User: My target is a GST N-terminal domain-containing protein from Novosphingobium: MSQAEFRPIAYLKDRCPWCLKFRLFLLESGLRGHFDFREFVPGDDREAAIRAELAPHFPKPSFPTVQIAPGVYMRESDDLIAHYAAAHGVDVGDLPTLDQYIRGPLVTIAELRAEIAELRG

The starting nanobody is: EVQLVESGGGVVQPGGSLRLSCAASGFTSSDHLDYWYRQAAGIERELIASITYGGKTQHVDSVKGRFTISRDNSENTMYLQMNSLRAEDTGLYYCARIVRIGSGRKRAHLYWGQGTLVTVSS

Predicted complex (target, then binder):
Amino acid sequence: MSQAEFRPIAYLKDRCPWCLKFRLFLLESGLRGHFDFREFVPGDDREAAIRAELAPHFPKPSFPTVQIAPGVYMRESDDLIAHYAAAHGVDVGDLPTLDQYIRGPLVTIAELRAEIAELRG
Amino acid sequence: EVQLVESGGGVVQPGGSLRLSCAASGFTSSDHLDYWYRQAAGIERELIASITYGGKTQHVDSVKGRFTISRDNSENTMYLQMNSLRAEDTGLYYCARIVRIGSGRKRAHLYWGQGTLVTVSS
């Protein structure tokens, strides 16, 4: 299969704020239909299979992860957004729902997680 | 003003090695994603390897173990070390860079080099 016919595969973890960030980017930019998705809820039987698939490529798999080409995996939601925005001519500055999520709920979630980590110390 | 320039292409025998360079100039941000692509005659441009801002590398399966992407940030240069070359590696090799720009790093621009030709033939 040529790379031109390859559909990227997005590996997503449920309840992950950065996976939601990437989903919002794909939805609002109109790119969702270009991707295949492999998703899991922490603890379900899909988790083990997904982590086993990613383990040869990363010592500690993280999410979101996208297989952007055969055998090539990219991580980090900001890097993924930059990659696909550039590839498809998307101006991320024109995505107000994603912007509201990043500036609002995502910041709040990150701050609360940091506070919980300090308290549990 | 910003520019990517590839060099190091040439004619080489099967099993040989080449090292490609991609010199970057005019870029003011260190927040970038770097890539090598190749294009053989009659087919679409193919991703070969990537290197992230943090220096993490990935290679397509067809070149793993033979090609290695690397970067020297002090020289603003990216490399592709190509070993055990095969006839199917013949093509134009392009470097590419995505730079995140603007307030909050919300915009991305893709830049391409002009390409350097690699010919693997006996």
């Amino acid at each position: 299969m040529s790379q031109a016919e390859f559909r990227p595969i997005a590996y997503l973890k449920d309840r992950c704020p950065w996976c939601l960030k990437f989903r919002l980017f794909l939805l609002e930019s109109g790119l969702r239909g270009h991707f295949d998705f492999r998703e899991f809820v922490p603890g379900d039987d899909r988790e083990a299979a997904i982590r086993a698939e990613l383990a040869p490529h990363f010592p500690k798999p993280s999410f979101p992860t996208v297989q952007i080409a055969p055998g090539v995996y990219m991580r980090e939601s900001d890097d993924l957004i930059a990659h696909y925005a550039a590839a498809h001519g998307v101006d991320v500055g024109d995505l107000p729902t994603l912007d509201q999520y990043i500036r609002g709920p995502l910041v709040t979630i990150a701050e609360l997680r940091a506070e919980i980590a300090e308290l549990r110390g | 003003e910003v520019q990517l320039v590839e060099s190091g292409g040439g004619v080489v025998q099967p099993g040989g090695s080449l090292r490609l360079s991609c010199a970057a100039s005019g870029f003011t941000s260190s927040d970038h994603l770097d890539y090598w692509y190749r294009q053989a005659a009659g087919i679409e441009r193919e991703l070969i390897a990537s290197i992230t801002y943090g220096g993490k590398t990935q290679h397509v399966d067809s070149v793993k173990g033979r090609f290695t992407i690397s970067r020297d940030n002090s020289e603003n240069t990216m490399y592709l070390q190509m070993n055990s070359l095969r006839a199917e590696d013949t093509g134009l090799y392009y470097c590419a860079r995505i730079v995140r720009i603007g307030s909050g790093r919300k915009r991305a621009h893709l830049y391409w080099g002009q390409g350097t030709l690699v010919t693997v033939s006996s």

How does it sit on the target?

Advisor: Every structure and effect here is computed, and none is confirmed by experiment. Numbering runs sequentially along each chain, without an antibody scheme.

The nanobody's framework residues L47 and V60, along with Q58 in CDR2, lie against a target strand around V72. CDR1 and CDR3 cover the neighbouring helix, where binder Y35 hydrogen-bonds to target H83 and binder R100 forms a salt bridge with target D79. Binder K106 and R107 pair with target D99 and D91, respectively.

User: What does K56T do?

Advisor: K56T gives a predicted gain and becomes the baseline, the design that subsequent edits build on. The CDR2 lysine sits near target R75, while threonine makes no lasting contact. Removing repulsion between two positive charges probably accounts for the benefit.

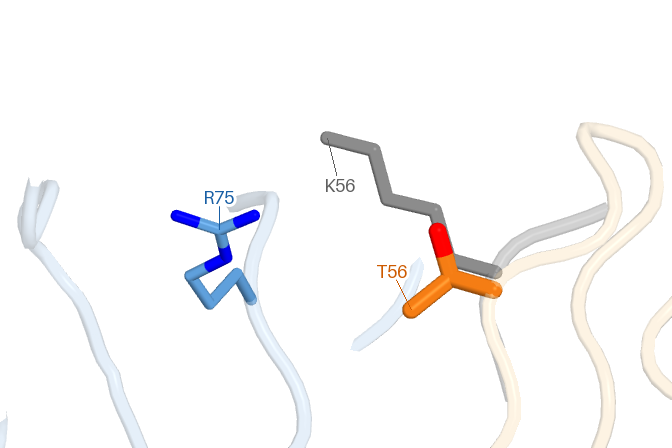
K56T beside target R75, with the old side chain gray, the new one orange and target residues blue. In every panel, a dashed line is a polar contact in that particular model; the text counts only contacts that most of the models share.

User: And H59Y?

Advisor: It brings a predicted loss, so H59 stays. This CDR2 histidine only grazes target P70, G71 and V72, and tyrosine grazes the last two. Neighbouring binder Q58 stops resting against V72, suggesting an indirect cost.

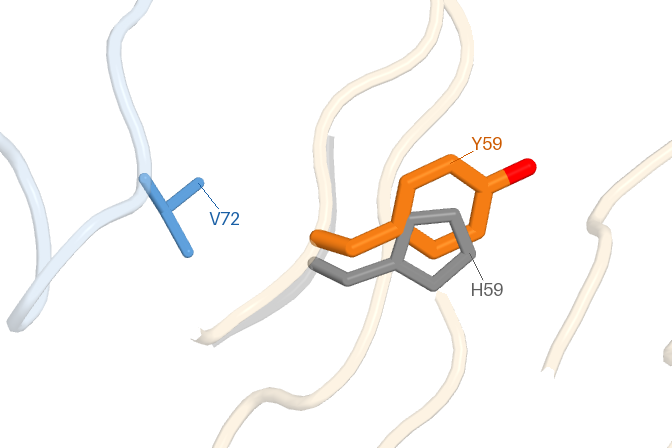
H59Y beside target V72.

User: How about Q58Y with A108M?

Advisor: The predicted loss is large. In the baseline, Q58 lies against target V72 and Y73 and hydrogen-bonds to the Y73 backbone, while A108 in CDR3 meets target A82. The candidate has no reliable placement, and neither edit can be blamed alone.

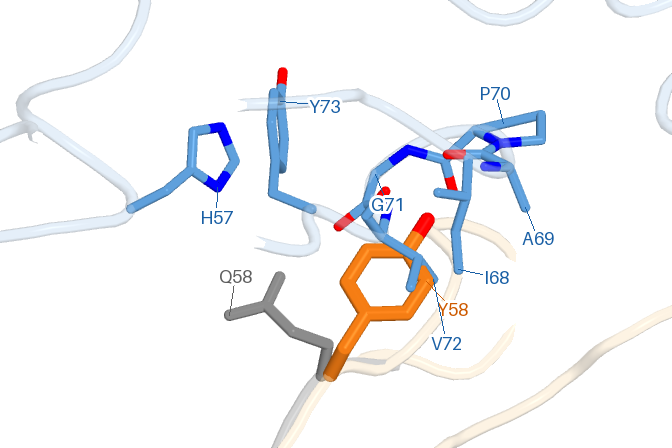
Q58Y overlaid on the baseline pose, near target V72 and Y73.

User: What happens with A108I?

Advisor: A predicted gain makes this the baseline, now carrying K56T and A108I. Isoleucine keeps alanine's contact with target A82 and reaches target V92, while binder R100 adds packing against target D79. The larger, branched side chain seems to fill this nonpolar patch better.

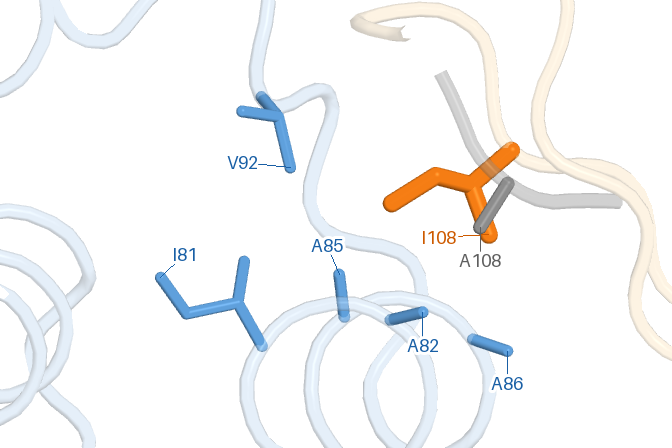
A108I among target A82, A86 and V92.

User: What about Q58Y with R100G?

Advisor: This pair produces a large predicted loss, with no dependable pose. R100 in CDR3 normally lies along target D78, D79 and A82, bonding to the D78 backbone and pairing with D79's charge. Glycine has no side chain to do that work, though its effect cannot be separated from replacing Q58 at the strand.

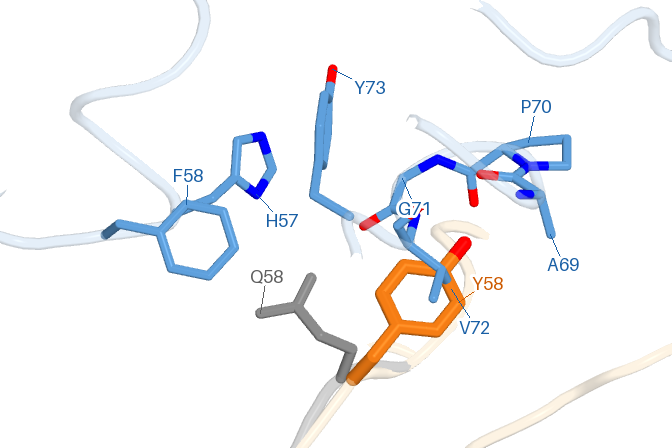
Q58Y superimposed on the baseline pose, beside target G71, V72 and Y73.

User: And T52N with Q58W?

Advisor: The result is a large predicted loss. T52 in CDR2 only brushes target D79, whereas Q58 holds the target's Y73 backbone. Bulky tryptophan may fit poorly there, but the candidate's placement is uncertain and asparagine could contribute.

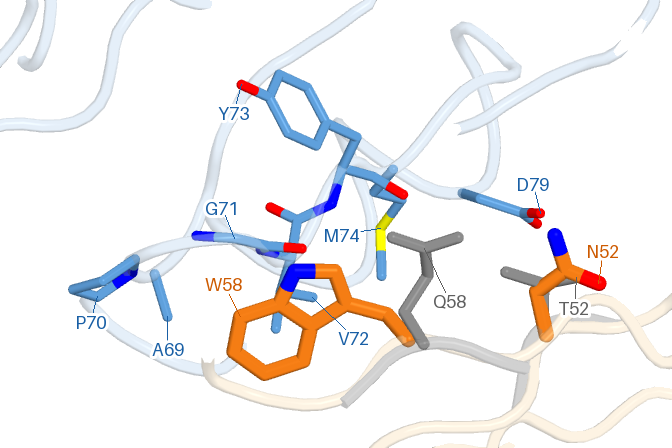
Q58W and T52N overlaid on the baseline pose, with target V72, Y73 and D79.

User: How does K106Y fare?

Advisor: It causes a large predicted loss by itself. The CDR3 lysine forms a salt bridge with target D99, which neutral tyrosine cannot replace. No trustworthy pose emerges, so the missing charge pair is a plausible cause rather than a demonstrated one.

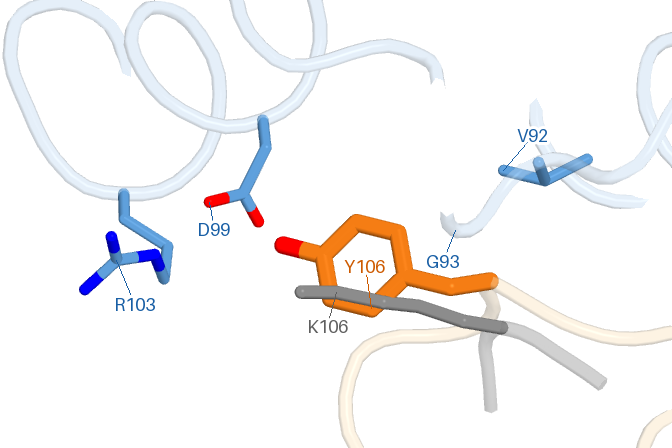
K106Y laid onto the baseline pose, near target D99 and R103.

User: What do T56L and I108M do together?

Advisor: They lead to a large predicted loss and an unresolved pose. In the baseline, T56 skims target F58 and I108 rests on target A82 and V92. Flexible methionine may fit less snugly than isoleucine, but the leucine could equally be responsible.

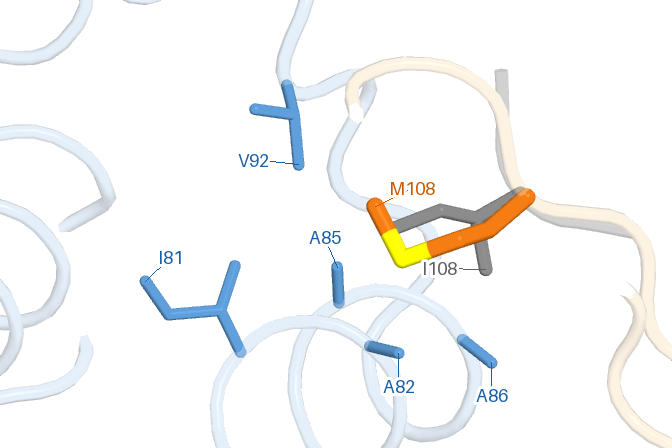
I108M among target A82, A86 and V92.

User: And Q58I with K106N?

Advisor: That candidate shows a large predicted loss and cannot be placed reliably. Isoleucine lacks glutamine's amide for bonding to target Y73, and asparagine lacks lysine's charge for pairing with target D99. Either or both could matter.

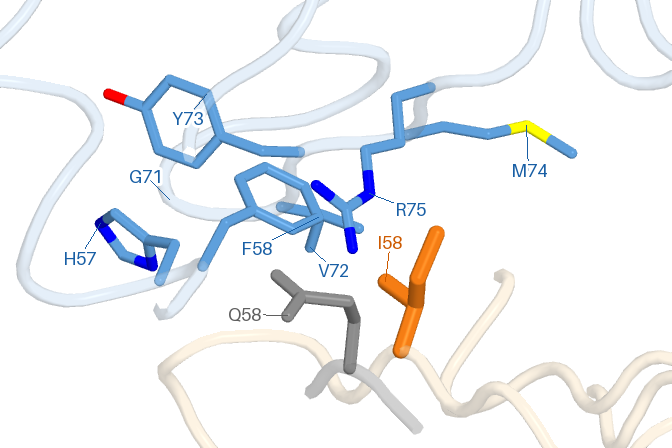
Q58I near target V72, Y73 and M74.

User: What about H59V with I98Y?

Advisor: A large predicted loss follows. H59 has only glancing contacts around target G71, while I98 in CDR3 sits against target A82 and A86. A tyrosine ring might crowd that helix face, although paired edits and an uncertain pose leave the cause open.

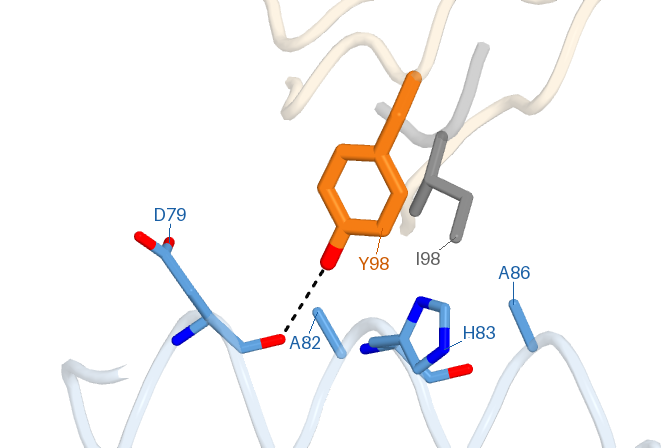
I98Y beside target A82, H83 and A86.

User: How do I98H and R100E fare?

Advisor: Together they give a large predicted loss, without a credible pose. Histidine brings polarity to the target alanines that I98 covers. Glutamate puts a negative charge where R100 meets target D78 and D79, so repulsion is plausible, but neither edit is isolated.

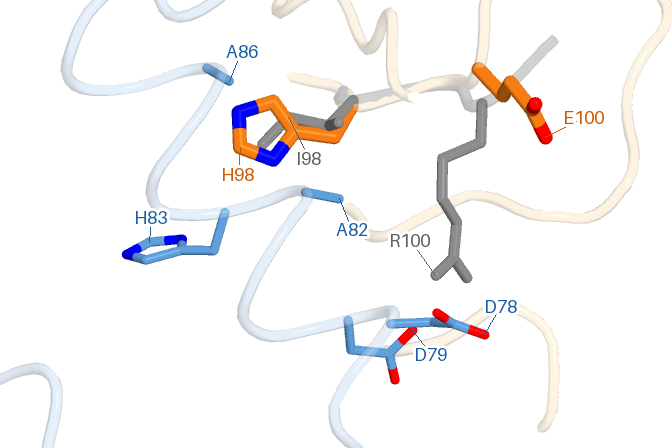
I98H and R100E overlaid on the baseline pose, with target D78, D79, A82 and A86.

User: What does Q58V do alone?

Advisor: This single edit is enough for a large predicted loss, and the pose becomes unreliable. Valine is shorter than glutamine, and its side chain cannot hydrogen-bond to the target's Y73 backbone. Reach or polarity could therefore be what is missing.

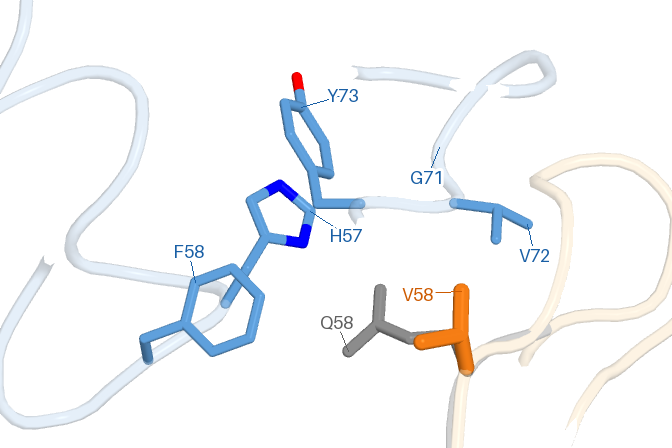
Q58V laid onto the baseline pose, near target V72 and Y73.

User: And Y35R with I108L?

Advisor: The pair incurs a large predicted loss, with no settled placement. Y35 in CDR1 lies against target M74 and H83 and hydrogen-bonds to H83, an arrangement that charged, flexible arginine may not reproduce. Leucine also changes the branching where I108 meets target A82 and V92, so the blame remains unassigned.

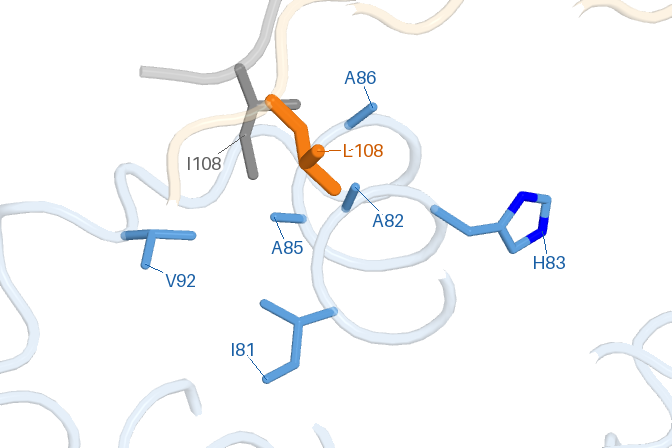
I108L overlaid on the baseline pose, among target A82, A86 and V92.

User: How about Q58M?

Advisor: Q58M also ends in a large predicted loss and an uncertain pose, leaving the baseline with just K56T and A108I. Methionine has roughly glutamine's reach toward target V72 and Y73 but no amide. Taken with valine, this suggests that nonpolar contact cannot substitute for the hydrogen bond to the strand's backbone.

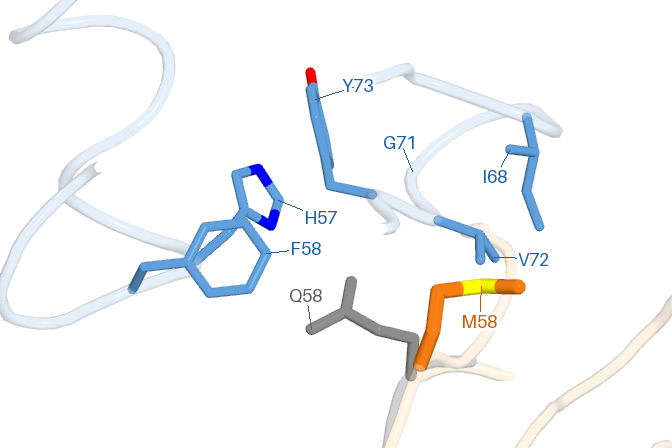
Q58M superimposed on the baseline pose, beside target V72 and Y73.

User: What happens with T52S and Y53S?

Advisor: They yield a predicted gain, and both CDR2 edits join the baseline. Position 52 brushes target D79 before and after. Y53 has no stable contact, whereas S53 hydrogen-bonds to D79 through both backbone and side chain. Elsewhere, binder L33 gains contact with target M74, and binder I108 trades target V92 for A86. The small serines may let the loop approach the aspartate, though neither earns the credit alone.

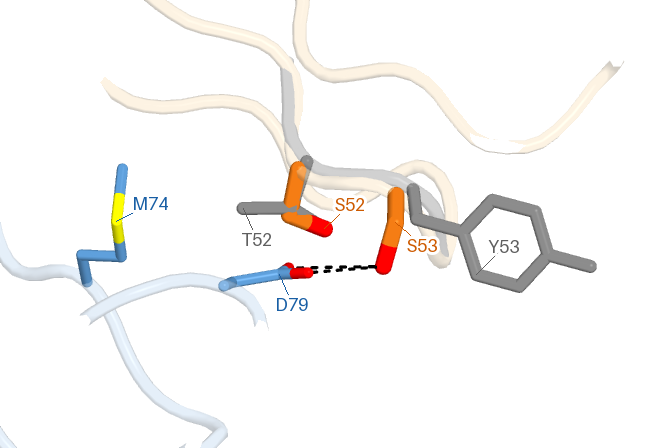
Y53S and T52S near target M74 and D79.

User: Which design ranks highest overall?

Advisor: The one carrying K56T, T52S, Y53S and A108I, which shows a large predicted gain over the start: EVQLVESGGGVVQPGGSLRLSCAASGFTSSDHLDYWYRQAAGIERELIASISSGGTTQHVDSVKGRFTISRDNSENTMYLQMNSLRAEDTGLYYCARIVRIGSGRKRIHLYWGQGTLVTVSS

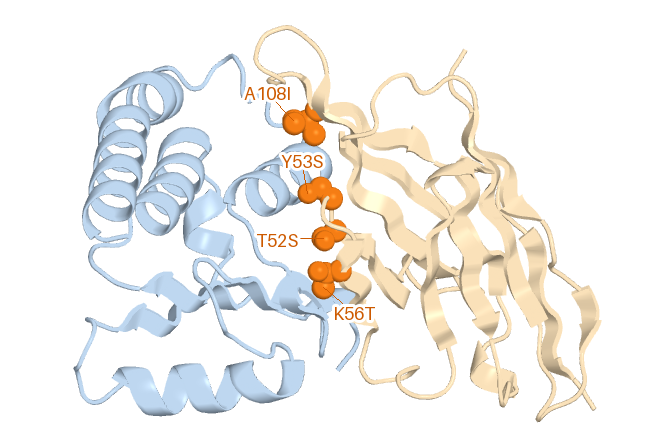
The final complex, with the target pale blue, the binder pale orange and side chains differing from the start as orange spheres.

User: What does this target want from a binder?

Advisor: The predictions favor glutamine at binder position 58, bonding to the target's Y73 backbone, and lysine at 106, facing target D99. They also favor nonpolar isoleucine over alanine at 108 against target A82, neutral threonine over lysine at 56 near target R75, and histidine over tyrosine at 59. Single edits support each of these preferences.

Paired edits give less direct support for small hydroxyl side chains at binder 52 and 53 and arginine at 100 around target D79, tyrosine at 35 against target M74 and H83, and isoleucine at 98 on the helix alanines.

The predictions argue against nonpolar or aromatic replacements for binder Q58, removing the positive charges that face the target's aspartates and, more tentatively, putting rings at binder position 98.